# Side-chain choices in a minibinder against a bacterial response regulator

The surface this binder covers is built mostly from helices, with proline-containing loops alongside them. It offers leucines, prolines and aromatic rings to pack against, interspersed with polar and charged side chains. It belongs to a bacterial response regulator containing a CheY-like receiver domain and a GGDEF domain, and the binder is a helical protein of 93 residues.

Target sequence: MARILIVEDNPDNLALMRYLLQSFGHDTLAAQDGEEGVAQAEAETGLDLILCDVHLPNMDGYAVAQWLKAHPRLRQIPLVAVTALAMVGDRERVLAAGFDGYLAKPIAPRTFVGQVEAFLPAAPAGQDAGLASAAAKPPATASDPRPEMPTESARILVVDDCATNRSLAEATLKPFGYRVTLAARVAEALEILARQPFDLILSDLQMPDDDGFHFLATLKADTRLRRLPFVLISSSVWGTQDRKRALALGAAAFLLRPIDPRRLLAEISSCLTETPE

Starting binder sequence: SKEEAKELVKEALEIINEMLEEIDELSEEEALERFKTAFDLLAEAAKLLNPADALFIITAAWYISVYEKEGGDPKETAEEVKFLLEAFERMNN

Folding the sequences together gives this model.
Amino acid sequence: MARILIVEDNPDNLALMRYLLQSFGHDTLAAQDGEEGVAQAEAETGLDLILCDVHLPNMDGYAVAQWLKAHPRLRQIPLVAVTALAMVGDRERVLAAGFDGYLAKPIAPRTFVGQVEAFLPAAPAGQDAGLASAAAKPPATASDPRPEMPTESARILVVDDCATNRSLAEATLKPFGYRVTLAARVAEALEILARQPFDLILSDLQMPDDDGFHFLATLKADTRLRRLPFVLISSSVWGTQDRKRALALGAAAFLLRPIDPRRLLAEISSCLTETPE
Amino acid sequence: SKEEAKELVKEALEIINEMLEEIDELSEEEALERFKTAFDLLAEAAKLLNPADALFIITAAWYISVYEKEGGDPKETAEEVKFLLEAFERMNN
């Protein structure tokens, strides 16, 4: 129905937005940085809307907006910011940069498609009346599983220096039958690993006194622990190079925050059912 | 117990409703403090619930955690959390 370009460097956010829009019949194009975004916008004909994250590496969303609004053809295409606005001044900054509107992170699945469609030229017939209905019915996938019950209470070690992140991980995993142990630091995690067995490690990358890459490398060098699936989580800052490094070091998965709880549960289940290397 | 979880969720929802009534008068620091209290209640509640009920509560706690990390509009965060908690209450009360 509409042809929508999405510029977003976080692959989980990008996948969510594409899925939701495609499930409502829209054609989507993707770019993972601002330079790719402007190149795709210039190469494509028939774009109806551009969604652009404000916080992009290198060429940020404000620079993308300036470039697009200076372009004689592309300036006519609605440009919508996707951003976690701080309270004071950020709305004015977004609009002053040339964005025609904004959507706040986190993306709200129930309302996202309707919010995007409101910016489309010549609003599609029936979509306004269907905003509440459409919010109730993006198809989740034909396989909308609650994660499968794990075999015999899988044991997960969560390593994160942030109390909120530890609490959220525990609250997400325990109701689904996992046995969760928490550590605030790598040294604590290593002491725990020396004393009891685990089936998976879920670790943050950025910790003030420690390095999740070092932790991963330490485990991979230990013949007793190297087969243990290691899932590394990173904030959305400069994640592309870190992803390559994590996978090269043998991480089972690399996930960027914010991670939808259902996505986290699916990744954990997938890693637990894979044959160890 | 499930009854303990329902009380925790009710308390979190009261905090969210009070925030929404006062939203234009709250400082960023005050909004964060109330969100952190609600998050703690919801995280404890989710651990006491079956997976189906817990998903609503976990999703609400997740929205709060994203606001804490990335900021945003506290009114929009509170409205999304309210939606989820009210849905939980209708299904369990």

The structures and binding outcomes here are all predictions, with no experimental measurements behind them. Each mutant is made from the best design so far, called the parent, and compared with it.

Mutant 1. What does L49D do to a binder loop leucine that only grazes target P175? Result: It is expected to hurt binding. The mutant has no reliable modelled pose, and so faint an original contact explains little. Trading leucine for a charged side chain may disturb the binder's own loop.

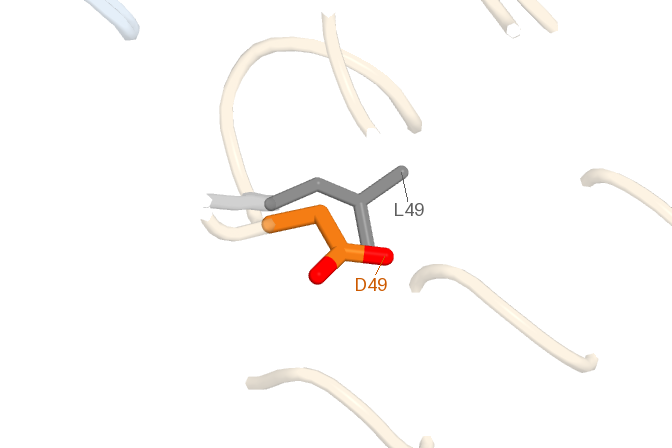
L49D laid onto the parent's pose, with the old side chain gray and the new one orange; target residues, blue in these close-ups, are too distant to appear here. Each close-up shows one of several predicted models, with close polar atoms joined by dashes; a bond that most other predictions lack is treated as absent in the text.

Mutant 2. Binder A52, in helix 3, lies just within reach of target R146. What happens when A52M lengthens it? Result: The replacement is predicted to destabilize the complex. No dependable pose emerges, so a lack of room for methionine is only a guess.

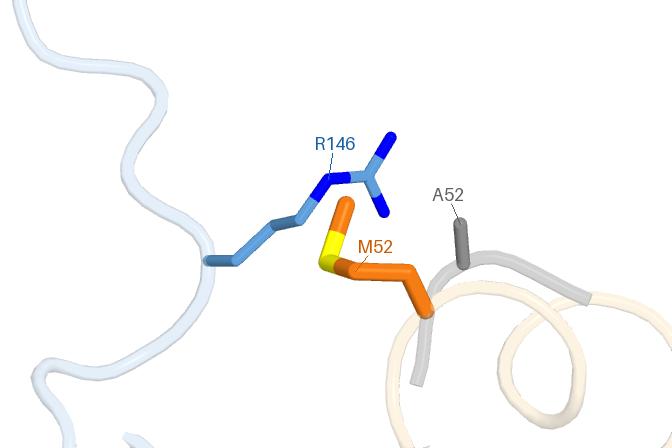
A52M laid onto the parent's pose, beside target R146.

Mutant 3. Binder P51, early in helix 3, rests against target F176. How does P51W fare? Result: It is expected to hurt binding badly. The binder can no longer be placed with confidence. Tryptophan may be too bulky here, and proline's rigid ring may also help shape the start of the helix.

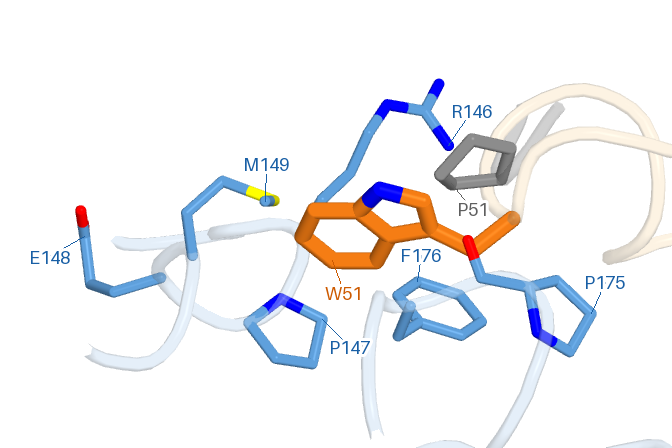
P51W laid onto the parent's pose, among target R146, P147, E148, M149, P175 and F176.

Mutant 4. Binder W62, in helix 3, sits against target L168, P258, I259, D260 and P261, and hydrogen-bonds to the I259 backbone. What follows from W62F? Result: It is predicted to stabilize the complex, and this mutant becomes the parent. Phenylalanine gives up the hydrogen bond but meets all the same residues. The smaller ring probably fits this largely nonpolar patch well enough to outweigh that loss.

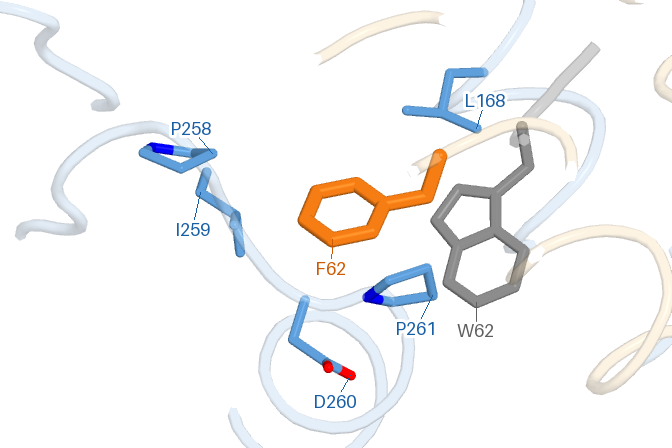
W62F with target L168, P258, I259, D260 and P261.

Mutant 5. In helix 4, binder M91 lies against target Y19, Q22 and S23. What is the effect of M91Y? Result: The change is expected to hurt. Of those partners, tyrosine keeps only Y19. Elsewhere, binder E76 loses its salt bridge to target R110, although binder K69 also leaves the like-charged target R257. A rigid ring may follow this surface less well than flexible methionine.

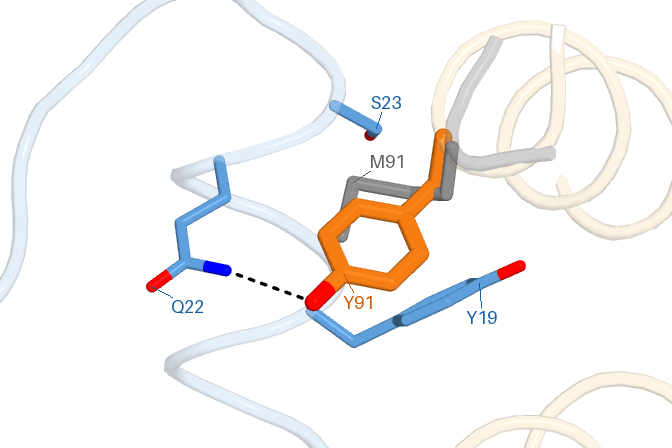
M91Y with target Y19, Q22 and S23.

Mutant 6. Binder N92, near the end of helix 4, hydrogen-bonds to target Y19. Does N92D make a difference? Result: It is predicted to destabilize the complex severely. There is no trustworthy pose to inspect. Aspartate has nearly the same shape as asparagine, which suggests that the added charge or the missing hydrogen-bond donor is responsible.

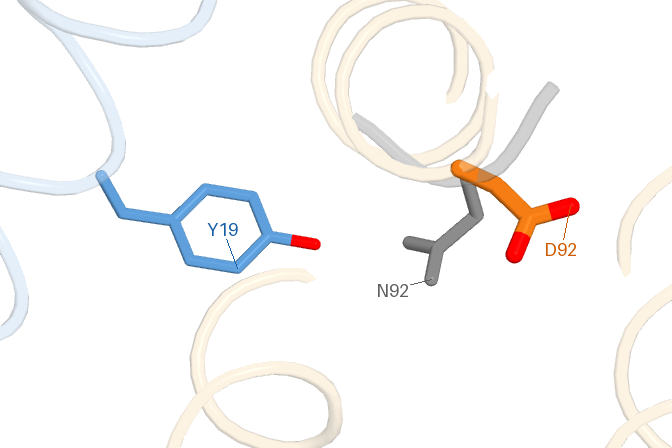
N92D laid onto the parent's pose, beside target Y19.

Mutant 7. Binder R90, in helix 4, hydrogen-bonds to the backbone of target S23 and leans on F24. What comes of R90W? Result: It is expected to hurt binding. Tryptophan meets target A134 instead. Binder D53 loses its hydrogen bond to target Y19, and binder K47 leaves target A171. Arginine probably suits the site because it combines a long stem for packing with a tip that can reach a backbone oxygen.

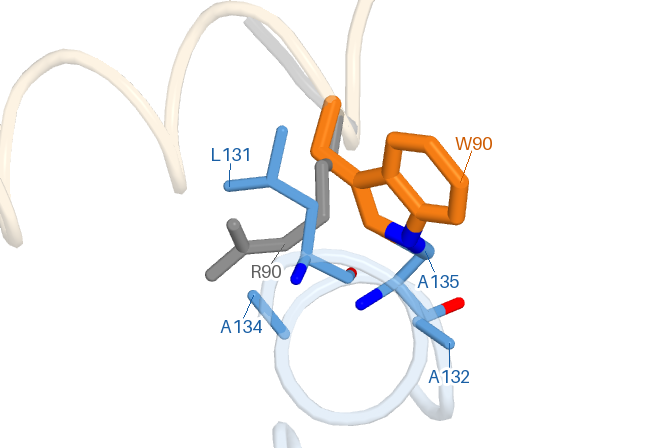
R90W with the parent laid onto the mutant's pose, near target L131, A132, A134 and A135.

Mutant 8. Binder F88, also in helix 4, merely brushes target Y19. How does the complex respond to F88L? Result: The replacement is predicted to destabilize it greatly. Leucine makes no consistent target contact, binder E76 and E79 let go of target R110, and binder R90 leaves target F24. These scattered losses suggest that the ring helps position helix 4.

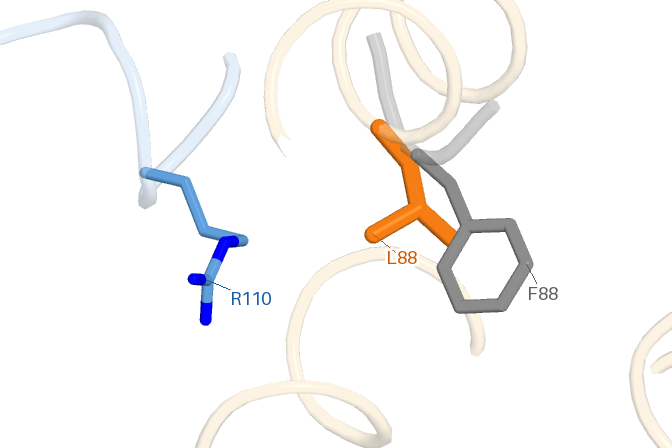
F88L with the parent laid onto the mutant's pose, showing target R110.

Mutant 9. What if M91W replaces the binder methionine that touches target Y19, Q22 and S23? Result: This is expected to hurt. Tryptophan lies against target A136, K137 and P138 instead, while binder K47, E76 and R90 lose their respective contacts with target A171, R110 and F24. As with tyrosine, a large ring seems a poor match for methionine's site.

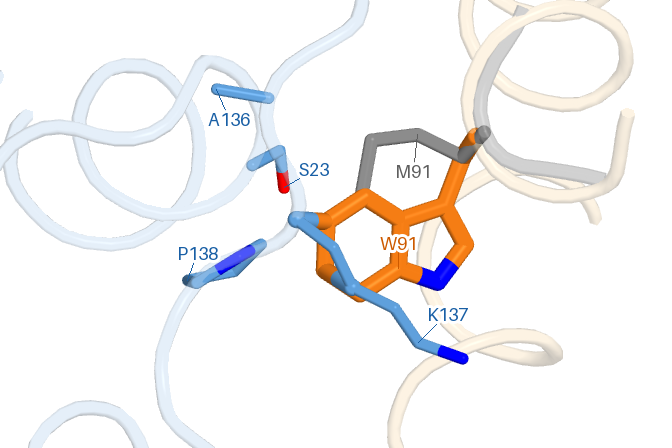
M91W with the parent laid onto the mutant's pose, near target S23, A136, K137 and P138.

Mutant 10. What does F88V do, putting a short branched side chain where the binder's ring skims target Y19? Result: It is predicted to destabilize the complex. Valine still grazes Y19, but binder D53 loses its hydrogen bond to that residue, and binder F56 and R90 part from target L20 and F24, respectively. Again, phenylalanine appears to support contacts made by other residues.

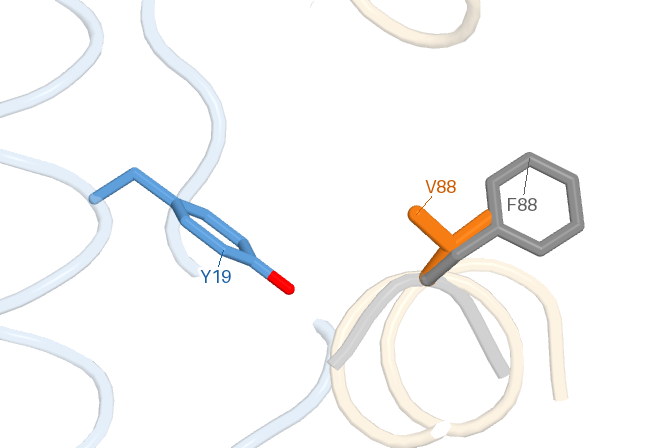
F88V with the parent laid onto the mutant's pose, beside target Y19.

Mutant 11. Binder F62 nestles against target L168 and the stretch from P258 to P261. How does F62M compare? Result: It is expected to hurt binding severely. The mutant cannot be placed reliably on the target. Since methionine is also nonpolar, the site may depend on the flat, rigid shape of a ring.

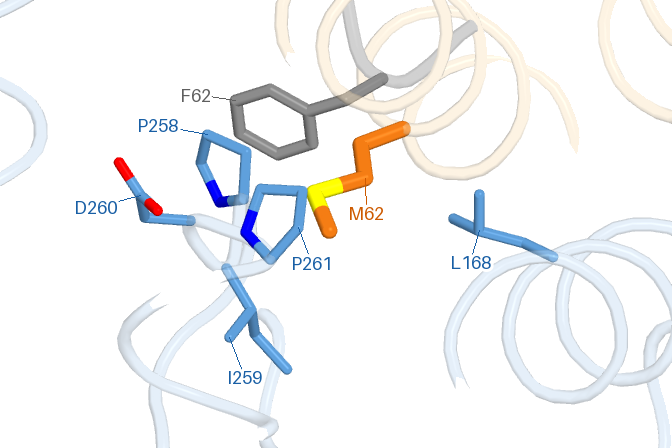
F62M with target L168, P258, I259, D260 and P261.

Mutant 12. In helix 2, binder F39 presses against target T164, S167 and L168. What happens when F39Y adds a hydroxyl? Result: The addition is predicted to destabilize the complex sharply. No convincing pose is available to show why. The hydroxyl might crowd its neighbors or become buried without a hydrogen-bond partner.

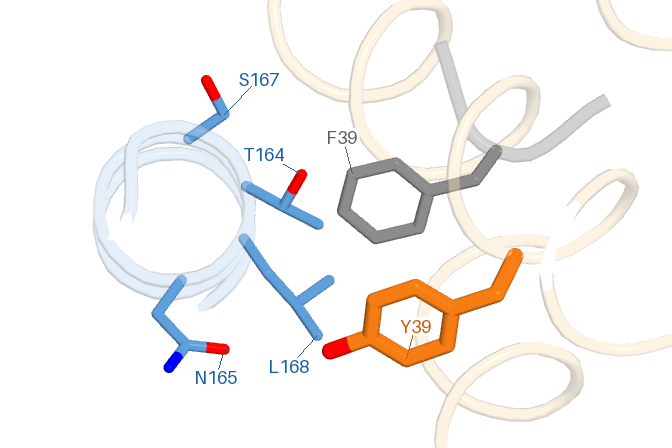
F39Y with target T164, N165, S167 and L168.

Mutant 13. Binder I58, in helix 3, contacts target A171, T172 and P261. What is the effect of shortening it with I58V? Result: It is expected to help, and the replacement joins W62F in the parent. Valine keeps the same partners, and binder D53 now packs against target Y19. Removing one carbon may let the helix settle more comfortably on the target.

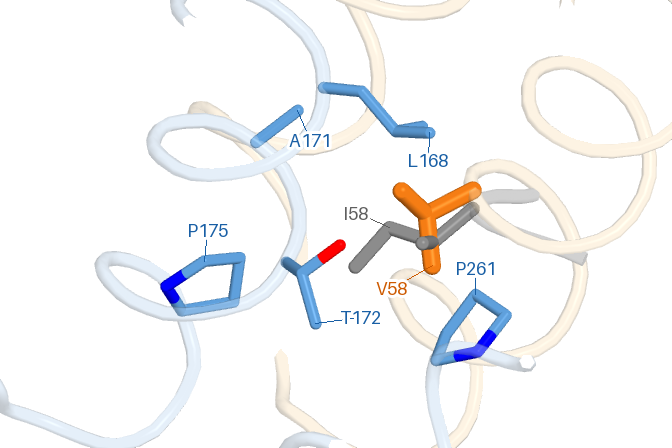
I58V with target L168, A171, T172, P175 and P261.

Mutant 14. M91E puts a charge where the binder's methionine meets target Y19, Q22 and S23. How does it fare? Result: It is expected to hurt a great deal. Glutamate touches Y19 and S23 and hydrogen-bonds to the latter, and binder V66 gains contact with target P258. These contacts do not explain so large a setback, though the cost of partly burying a charge might.

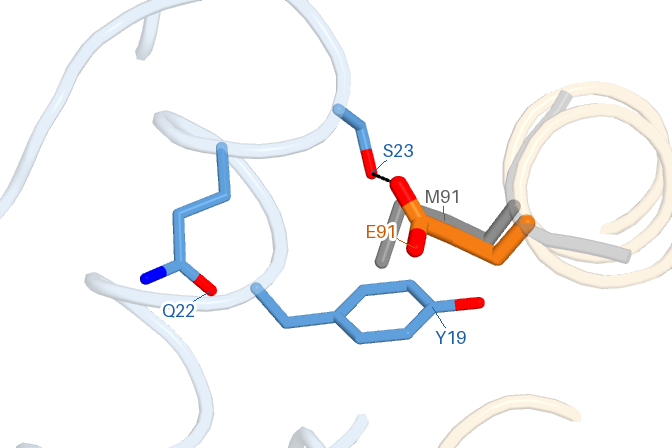
M91E with target Y19, Q22 and S23.

Mutant 15. Binder F56, in helix 3, spreads across target L16, Y19 and L20. Where does F56V lead? Result: It is predicted to stabilize the complex greatly, and is carried into the parent. Valine touches only Y19, while binder R90 gains packing against target S23. The ring may have been propping the surfaces apart, so that a smaller side chain improves the overall fit.

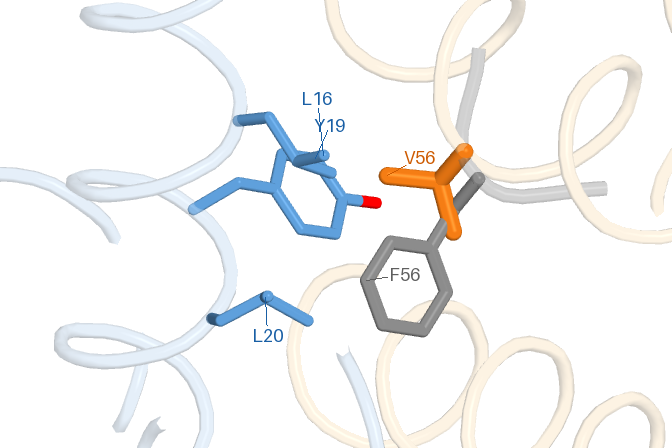
F56V with target L16, Y19 and L20.

Mutant 16. Binder A54, in helix 3, sits against target P175. What does A54T change? Result: It is expected to hurt binding. Threonine still meets P175, but binder L55 trades target R262 for F176, and binder K47 and V58 lose target K174 and T172, respectively. The larger, more polar side chain probably nudges the surrounding interface out of place.

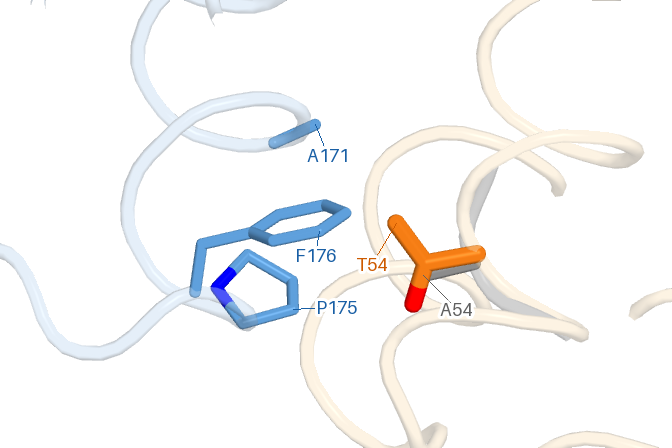
A54T with target A171, P175 and F176.

Mutant 17. What happens when F62K puts lysine in place of the binder ring that covers target L168 and P258 through P261? Result: It is predicted to destabilize the complex strongly. Lysine reaches only L168 and P261, and binder Y63 loses contact with target P109. A slender, charged chain is probably a poor cover for this broad, mostly nonpolar patch.

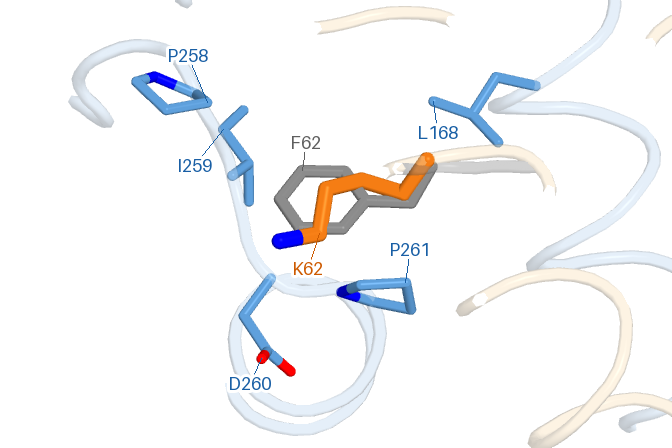
F62K with target L168, P258, I259, D260 and P261.

The best design overall is mutant 15, which carries F56V+I58V+W62F and is predicted to form a far more stable complex than the starting binder, with a confidently modelled interface.

Final binder sequence: SKEEAKELVKEALEIINEMLEEIDELSEEEALERFKTAFDLLAEAAKLLNPADALVIVTAAFYISVYEKEGGDPKETAEEVKFLLEAFERMNN

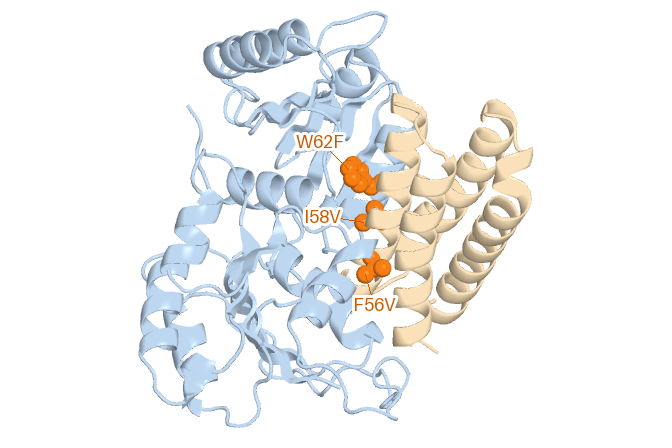
The whole final complex, with the target pale blue, the binder pale orange and the side chains of F56V+I58V+W62F as orange spheres.

So what does this target want from a binder? Along helix 3, the predictions favor nonpolar side chains without excess bulk: valine at 56 against target Y19, valine at 58 against target A171, T172 and P261, and phenylalanine at 62 between target L168 and the P258 to P261 stretch. They also favor keeping binder P51 and A54 beside target F176 and P175, and binder F39 against target T164, S167 and L168.

On helix 4, the preferred residues are arginine at 90, methionine at 91 and asparagine at 92, which together supply packing and hydrogen bonds to the target helix bearing Y19 and S23. Binder F88, L49 and A52 are worth retaining even though they have little target contact when tested. The final model also has salt bridges from binder K47 to target E170 and from binder E76 and E80 to target R110, though no mutant tests these directly.

The predictions argue against large rings at binder positions 51, 90 and 91, acidic side chains at 49, 91 and 92, added hydroxyls at 39 and 54, and flexible chains at 62. They favor a close overall fit, even when that means giving up an individual contact or hydrogen bond.